# A nanobody interface on an Aeromonas DUF7079 family protein

The surface covered by this nanobody is built mostly from helices, with some adjoining loop residues, and mixes aromatic and aliphatic side chains with polar ones. It belongs to a DUF7079 family protein from Aeromonas, of which the sequence below may be a single domain. All structures and outcomes here come from computation, not from measured affinities.

Target sequence: MADQVTTKDLYEALSDIFIDNEVDYAHIASIARHFPLVHVEWVLFEWVAPICCTNGCSPVPPVWSGFQSELLWHDIQALLAKQKNAGLVMRFLFHLRGRCLRRVYADEWRTLSALLALE

Starting nanobody (VHH): QVQLVESGGGLVQAGGSLRLSCAASGNISDFNAMGWYRQTPGSQRELVATILNYLYYDAGNTNYVDSVKGRFTISGDNAKNTVYLQMSSLKPEDTAVYYCNLFQTIDGYTSYEQYWGQGTQVTVSS

Backbone model:
């Protein structure tokens, strides 16, 4: 029987942290609990937050039809390609950004990880 | 298809040391996380230690549950696809079955696989 939770589900769920609306952490946790905690943390701060919080946090076109997951996925693919091809300087910059994002979103991570711990 | 084989468990007195090994077999192209979990009867599995292997960091990023920090060390040997858990200053509360876990994304990060070993018993007597 096919697994109902996918990696794309994780990316989309974590992106909800960065929307202007109320954040449904219980829903995010219901998806994220299927993955190792360390993977969830990495994805949040190294893949999703860089896209959603700086330049792409709300790239909502005027006729947005709910394809946020497809836009997010395309942007993640582009980011992963940059990470794969990164030289030493870019790796250092990615590291600094990751540290910055962990500080900025520490409260959000604490909230999510506390729910994951109740599992 | 990846198989994980744990070894190195056993009985040891409190304050002693053990080294667990987890060898991965079969075809793995890339892994994102390997590590150790432990479980006592009637409890859920607890994360003990992990190594992350994401492309743009040097050497695997390691993480430990607070109760083992400073006592346990996780390390890897990429040539052998093997991860080790060096356990020192063992305490009776470290008694558990220790399981190796491997997590990897596949199909261009659109899917994932997770594998568990059979477990190795660690018993720490007082």
């Amino acid at each position: 029987m096919a697994d109902q939770v996918t990696t794309k589900d994780l990316y989309e769920a974590l992106s909800d942290i960065f929307i202007d609306n109320e954040v449904d952490y219980a829903h995010i946790a219901s998806i994220a609990r299927h993955f190792p905690l360390v993977h969830v943390e990495w994805v949040l701060f190294e893949w999703v937050a860089p896209i959603c919080c700086t330049n792409g946090c709300s790239p909502v076109p005027p006729v947005w039809s709910g394809f946020q997951s497809e836009l997010l996925w395309h942007d993640i693919q582009a980011l992963l390609a940059k990470q794969k091809n990164a030289g030493l300087v870019m790796r250092f910059l990615f590291h600094l950004r990751g540290r910055c994002l962990r500080r900025v979103y520490a409260d959000e991570w604490r909230t999510l990880s506390a729910l994951l711990a109740l599992e | 298809q990846v198989q994980l084989v744990e070894s190195g468990g056993g009985l040891v007195q409190a304050g002693g040391s053990l080294r667990l090994s987890c060898a991965a077999s079969g075809n793995i192209s890339d892994f994102n996380a390997m590590g150790w979990y432990r479980q006592t009867p009637g409890s859920q599995r607890e994360l003990v230690a992990t190594i992350l292997n994401y492309l743009y960091y040097d050497a695997g990023n390691t993480n430990y549950v607070d109760s083992v920090k400073g006592r346990f060390t996780i390390s890897g040997d990429n040539a052998k696809n093997t991860v080790y858990l060096q356990m020192s200053s063992l305490k009776p509360e470290d008694t558990a079955v220790y399981y190796c876990n491997l997590f990897q994304t596949i199909d261009g990060y659109t899917s994932y696989e997770q594998y568990w070993g059979q477990g190795t018993q660690v018993t720490v007597s007082s």

Residues are numbered sequentially along each chain, without an antibody numbering scheme. At the start, the binder's CDR2 lies against target V38, H39 and W42 and extends toward Q83, K84 and R91. Its CDR3 covers target T7, Y11, F35, P36, W47, W73 and L80. Every swap is in the binder, and each mutant is compared with the parent sequence, meaning the best design up to that point.

## CDR2 beside target Q83 and K84

On this prediction, Y56L in CDR2 would make binding little different. The tyrosine rests against target W42, Q83, R91 and F94 and hydrogen bonds to E46. Leucine keeps the Q83 contact and makes a backbone hydrogen bond to R91. It has neither ring nor hydroxyl, which suggests that both are dispensable here. The parent sequence is unchanged.

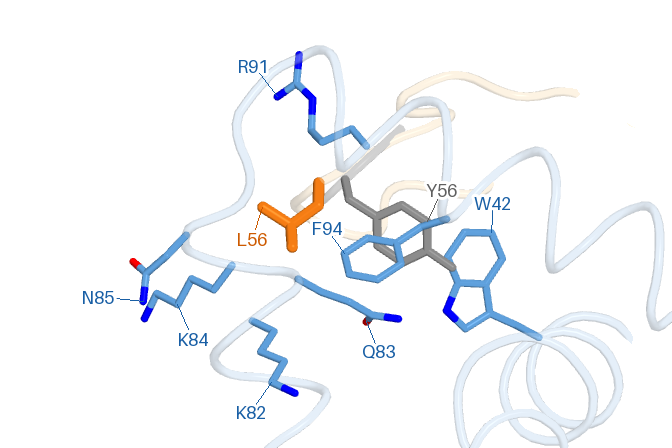
Y56L near target W42, Q83, R91 and F94, with the old side chain gray, the new one orange and target residues blue. Throughout, dashed lines are the polar contacts of just the one model drawn; the description keeps to bonds found in a majority of the models.

Relative to the parent sequence, L55I does not appreciably alter the predicted association. Leucine at this CDR2 position touches target K84, and isoleucine touches Q83 as well. The two are similar in size and hydrophobicity, so either can plausibly lie along the aliphatic parts of these polar side chains. L55 stays.

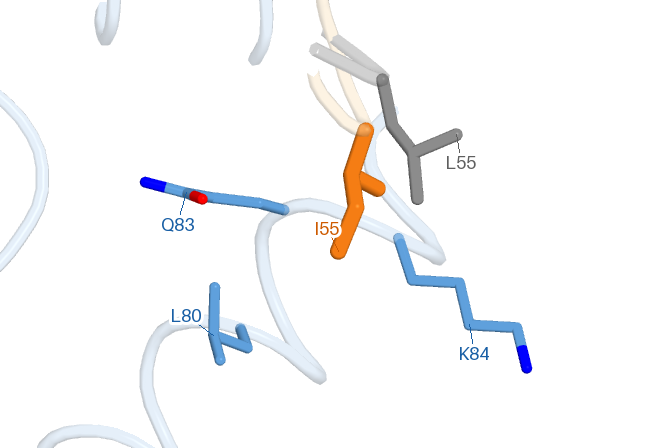
L55I beside target L80, Q83 and K84.

Y56R neither helps nor hurts modelled binding to any clear degree. Arginine gives up the tyrosine's packing and its bond to target E46, and only grazes the like-charged R91. Elsewhere, binder Y109 gains a hydrogen bond to target K84, while binder T50 and Y54 lose contact with target V38 and W47, respectively. Position 56 again appears tolerant, and the swap is not kept.

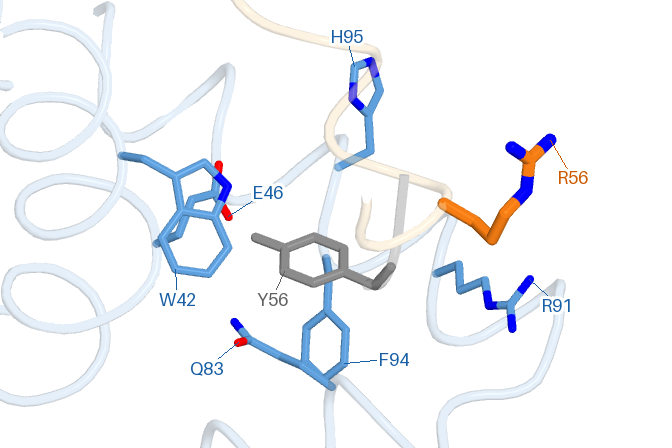
Y56R with target W42, E46, Q83, R91, F94 and H95.

## CDR3 between target T7 and P36

In the computed complex, the T110S mutant binds about as favorably as the parent sequence. Both residues hydrogen bond to target T7 through the CDR3 backbone and lie against target W73. Serine lacks only threonine's methyl group, which seems to add little. T110 is retained.

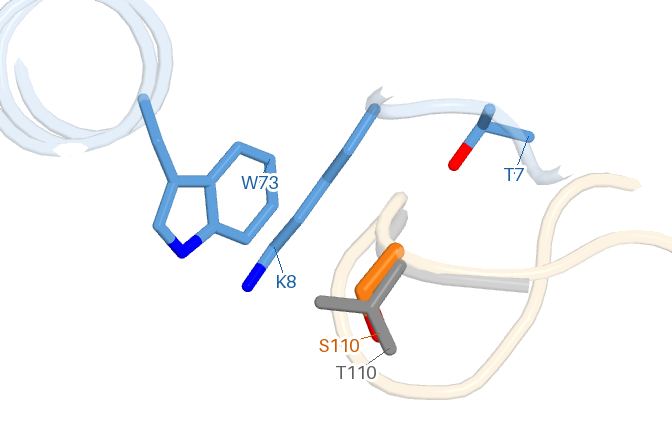
T110S next to target T7, K8 and W73.

T105V, placed in the parent's CDR3, shifts predicted binding favorably. Threonine makes only glancing contact with target T7 and H39, and valine brushes these and Y11. Binder F31 now reaches target W47 as binder Y54 leaves it, and binder Y109 gains contact with target K84. Exchanging a hydroxyl for a methyl preserves the shape, and may suit the aromatic surroundings or help settle the loops. The mutant becomes the parent sequence.

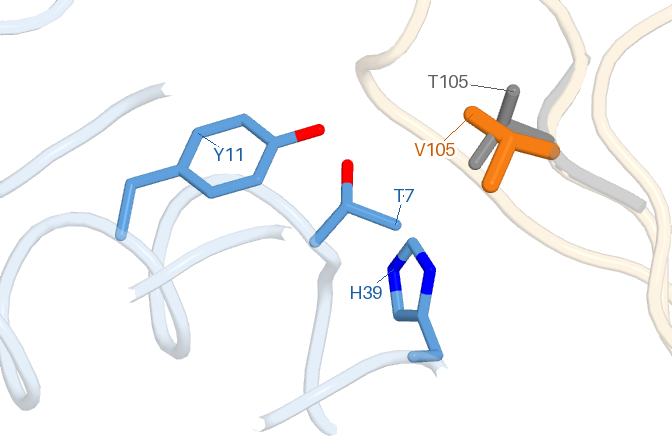
T105V near target T7, Y11 and H39.

On this prediction, V105R would make binding much weaker. Valine sits lightly against target T7, Y11 and H39, whereas the arginine mutant has no reliable pose from which to read contacts. A site that accepts threonine and valine probably cannot house a long, charged side chain. V105 remains.

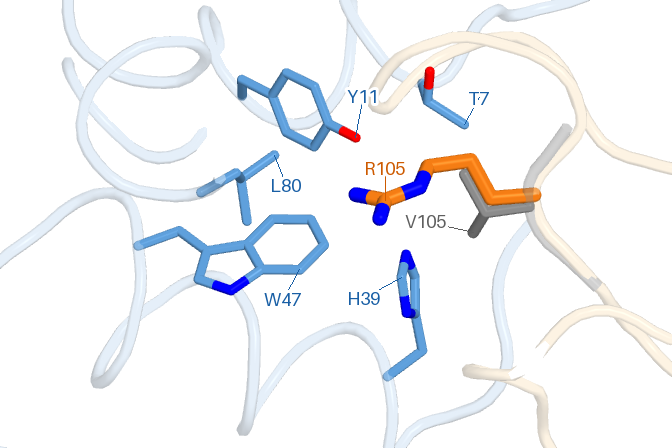
V105R laid onto the earlier design's pose, with target T7, Y11, H39, W47 and L80.

Q114Y strengthens the modelled association relative to the parent sequence. Glutamine at this CDR3 position has no persistent partner. Tyrosine hydrogen bonds to the backbone of target H34 and lies against P36, a sensible pairing because proline offers a nonpolar face to aromatic rings. Nearby, binder Y112 gains a hydrogen bond to the backbone of target V5 and contact with T6, and binder F31 reaches target L80. The gain plausibly reflects this wider footprint, and Y114 is carried forward.

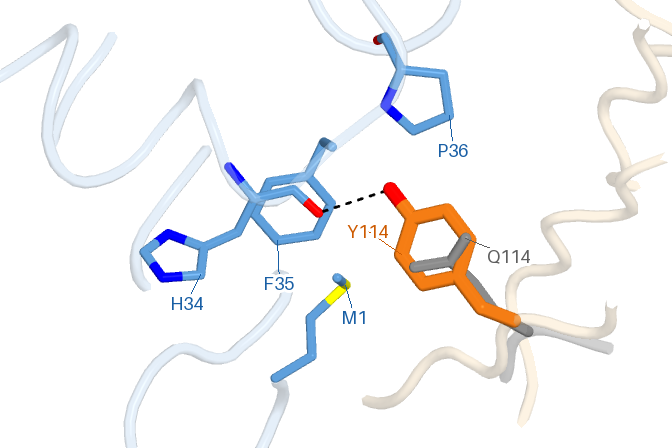
Q114Y beside target H34, F35 and P36.

T110E is predicted neither to help nor to hurt binding appreciably. Glutamate preserves the backbone bond to target T7 and the contact with W73, and also lies against K8. The charges are complementary, but no salt bridge appears in this model. The parent sequence keeps T110.

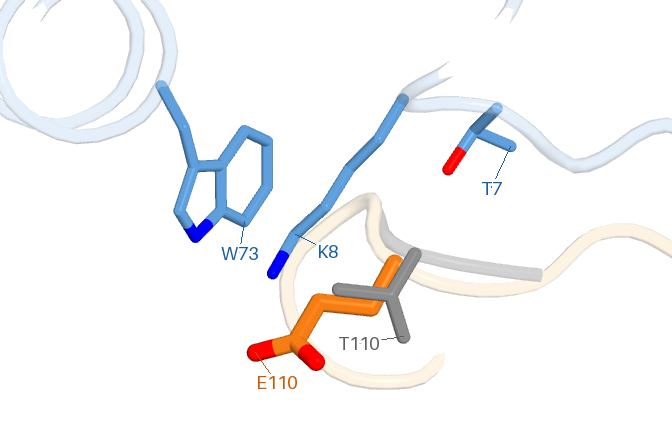
T110E with target T7, K8 and W73.

## The CDR loops across the shared surface

A mutant combining Y54H and D58T in CDR2 with Y112L in CDR3 is computed to bind far less favorably than the parent sequence. Histidine 54 keeps the contact with target W42 but loses the tyrosine's packing and hydrogen bond at H39. Threonine 58 loses the aspartate's contact and bond with target H95. Leucine 112 holds only target F35, giving up V5, T6 and T7. The pose shifts, and binder F31 and Y109 leave target L80 and W73, respectively. No single swap can be blamed, and none is kept.

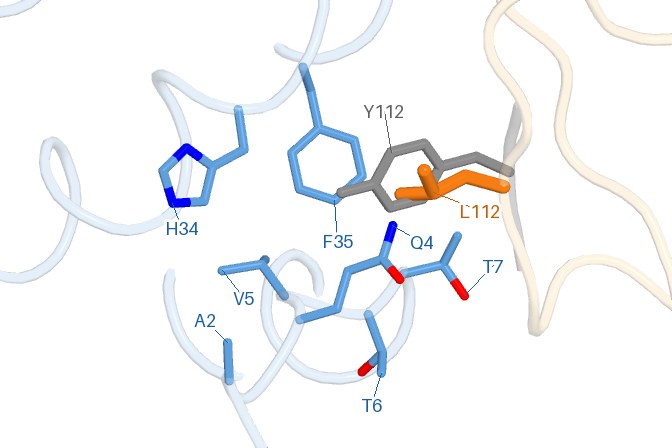
Y112L, one swap in this mutant, near target V5, T6, T7 and F35.

S111T leaves predicted binding about where it was. Serine and threonine, both small and polar, only skim target T7 from this CDR3 position. Binder Y56 gains a hydrogen bond to target Q83 and packing against Q83 and F94, with no evident benefit. The parent sequence stands.

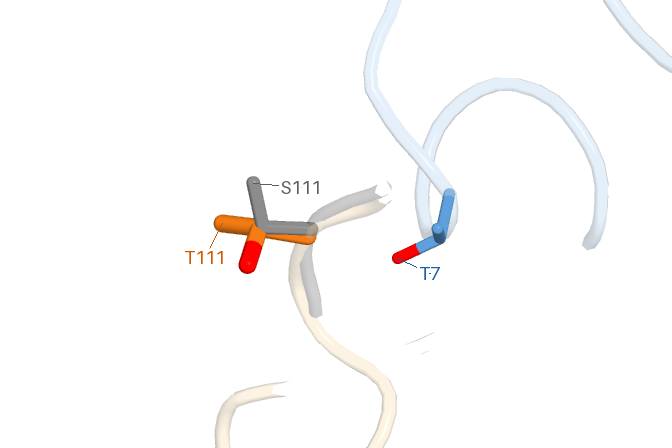
S111T beside target T7.

On this prediction, F31W in CDR1 together with D58G and Y112F would make binding much weaker. The larger tryptophan loses the phenylalanine's contacts with target W47 and L80, and glycine 58 loses target H95. Phenylalanine 112, lacking a hydroxyl, retains target F35 but not the V5 bond or the contacts with T6 and T7. Binder Y54 also leaves target H39 and W42, while binder N61 gains contact with W42. The cause cannot be assigned among these swaps, and all are discarded.

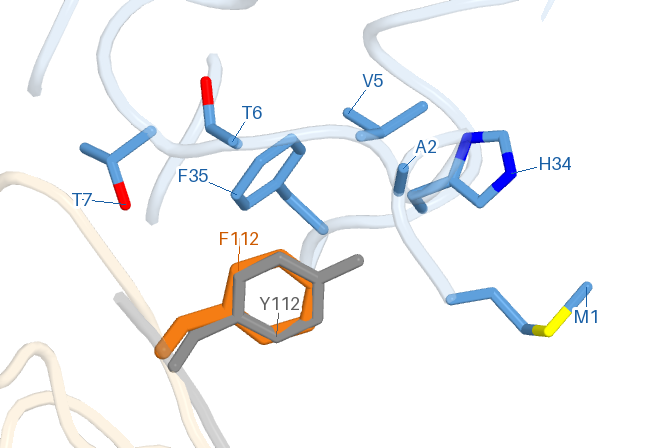
Y112F, one swap in this mutant, near target V5, T6, T7 and F35.

Relative to the parent sequence, F31L, L55K and T110E together barely alter the predicted association. Leucine 31 still touches target W47 but no longer L80. Lysine 55 loses the leucine's contacts with target W42 and Q83, while glutamate 110 retains those with target T7 and W73. Binder Y56 meets target K84 and binder Y57 bonds to target Q83, which may offset the loss of binder Y54's packing on target H39 and binder Y109's bond to K84. These swaps are not adopted.

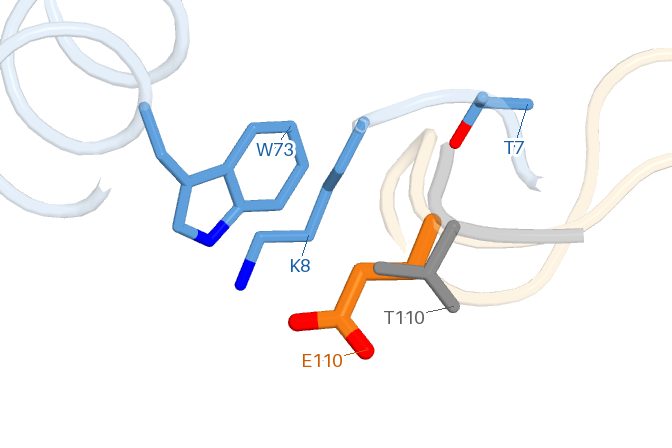
T110E, one swap in this mutant, with target T7, K8 and W73.

T110G badly hurts modelled binding. The threonine bonds to target T7 through its backbone and touches W73, but the glycine mutant yields no dependable pose. Since serine and glutamate are both tolerated, the position seems to need a side chain more than any particular one. Glycine may remove the W73 contact and leave the backbone too flexible to pair with T7. T110 is retained.

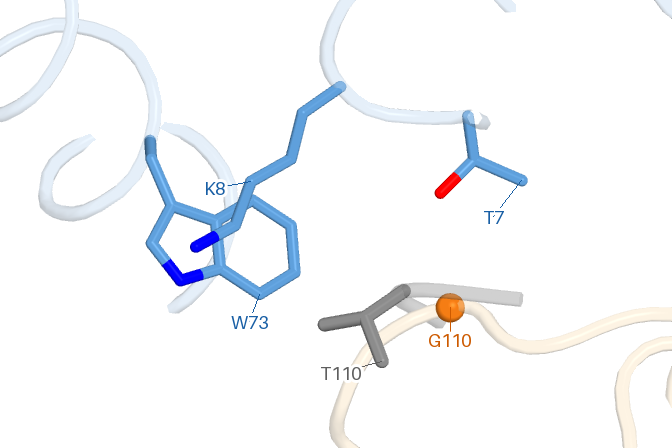
T110G laid onto the earlier design's pose, with target T7, K8 and W73.

## The surface around target V38 and W42

In the computed complex, the Y54S mutant binds far less favorably than the parent sequence. This CDR2 tyrosine lies against target H39 and W42 and hydrogen bonds to H39, whereas serine makes no lasting contact. The pose moves, and binder Y109 loses its bond to target K84. Serine retains a hydroxyl, so the likely deficit is the ring's reach and packing surface. The earlier mutant containing Y54H is consistent with this, though it carries other swaps. Y54 stays.

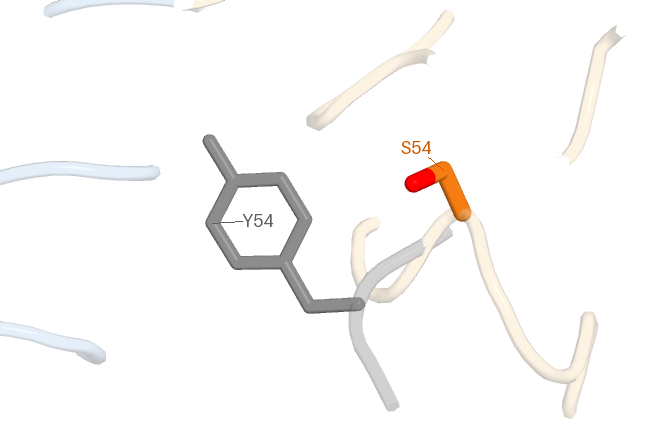
Y54S with the old binder laid onto the new pose, where no target residue is close enough to be drawn.

Y56R, Y57I and S111A, placed together in the parent sequence, shift predicted binding unfavorably. Arginine 56 loses the tyrosine's contact with target R91. Isoleucine 57 touches R91 instead, where the tyrosine it replaces has no steady partner in this parent. Alanine 111, like serine, just brushes target T7. These modest changes do not explain the decline, and Y56R alone is neutral in an earlier parent. None is carried forward.

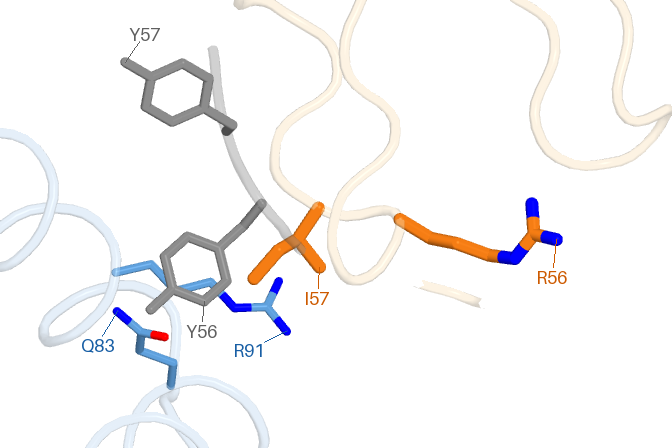
Y57I and Y56R near target Q83 and R91, with the old binder laid onto the new pose.

On this prediction, L52F in CDR2 would make binding much weaker. Leucine fits against both target V38 and W42, but phenylalanine keeps only V38. Binder F31 and Y109 lose target L80 and W73, respectively, although binder Y56 gains target Q83. The larger, rigid ring probably fits this spot poorly and disturbs the seating of the other loops. L52 is retained.

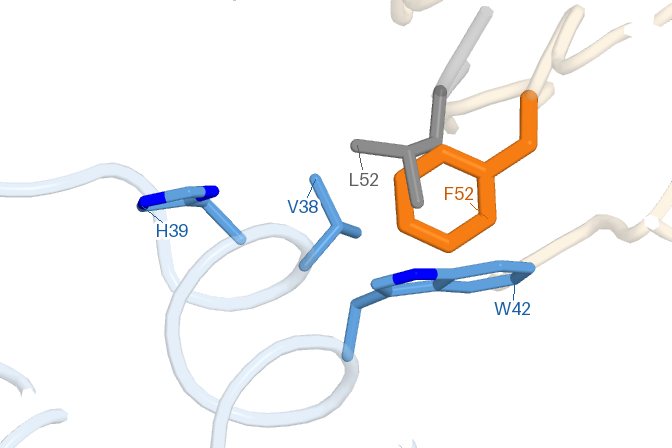
L52F against target V38, H39 and W42.

Relative to the parent sequence, A33T in CDR1 combined with T110E and S111T strengthens the predicted association. Alanine 33 scarcely reaches target V38, while the larger threonine packs against both P36 and V38. Glutamate 110 keeps target T7 and W73 and now forms a salt bridge with K8. Position 111 still only skims T7. Binder F31 leaves target L80 for H39, W42 and V43, as binder Y54 loses its packing and bond at H39.

T110E and S111T are each neutral alone in this parent, but A33T is never tested alone, so the gain belongs to the combination. All three swaps are kept.

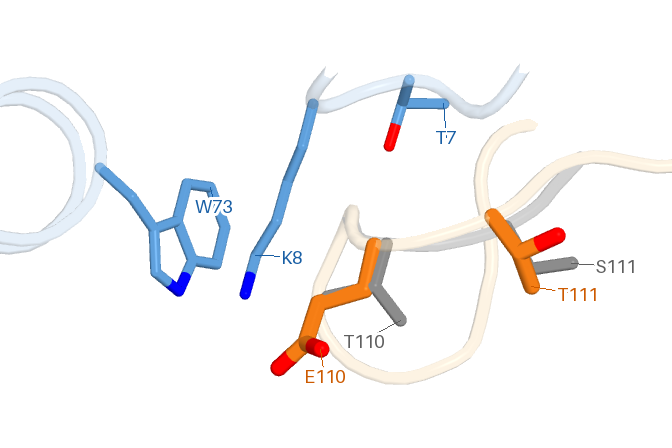
T110E and S111T beside target T7, K8 and W73.

## The resulting complex

The best design overall carries A33T, T105V, T110E, S111T and Q114Y. It is predicted to bind far better than the starting nanobody, and its interface is modelled with confidence.

Final sequence: QVQLVESGGGLVQAGGSLRLSCAASGNISDFNTMGWYRQTPGSQRELVATILNYLYYDAGNTNYVDSVKGRFTISGDNAKNTVYLQMSSLKPEDTAVYYCNLFQVIDGYETYEYYWGQGTQVTVSS

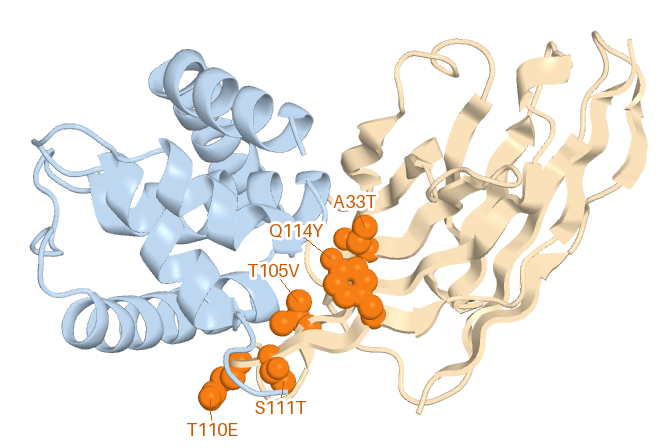
The whole final complex, with the target pale blue, the binder pale orange and side chains that differ from the start shown as orange spheres.

## What the target favors

The predictions favor closely fitted, largely nonpolar coverage of target F35, P36, V38, H39, W42 and W47. In the final model, binder F31, T33, L52, Y54 and F103 supply it. Leucine is preferred to phenylalanine at 52, and tyrosine to serine at 54. Binder Y54 ends up against target W42, W47 and Q83, so its bulk appears to matter more than its earlier bond to H39.

Along CDR3, the models favor backbone hydrogen bonds from binder 109 and 110 to target T7, with Y109 also covering target W47 and L80. Position 110 accepts serine, threonine or glutamate, the last able to pair with target K8. Valine is favored at 105, and tyrosine at 114 against target P36 and the H34 backbone. Binder Y112 bonds to target Q4 and the V5 backbone, although its importance is never tested in isolation. Binder positions 55, 56 and 111 tolerate the single swaps tried.

The predictions argue against arginine at 105, glycine at 110, a small side chain at 54 and a bulky ring at 52. They also counsel caution in changing D58 and Y112 together, since both mutants that do so, each with a further swap, are computed to bind far worse.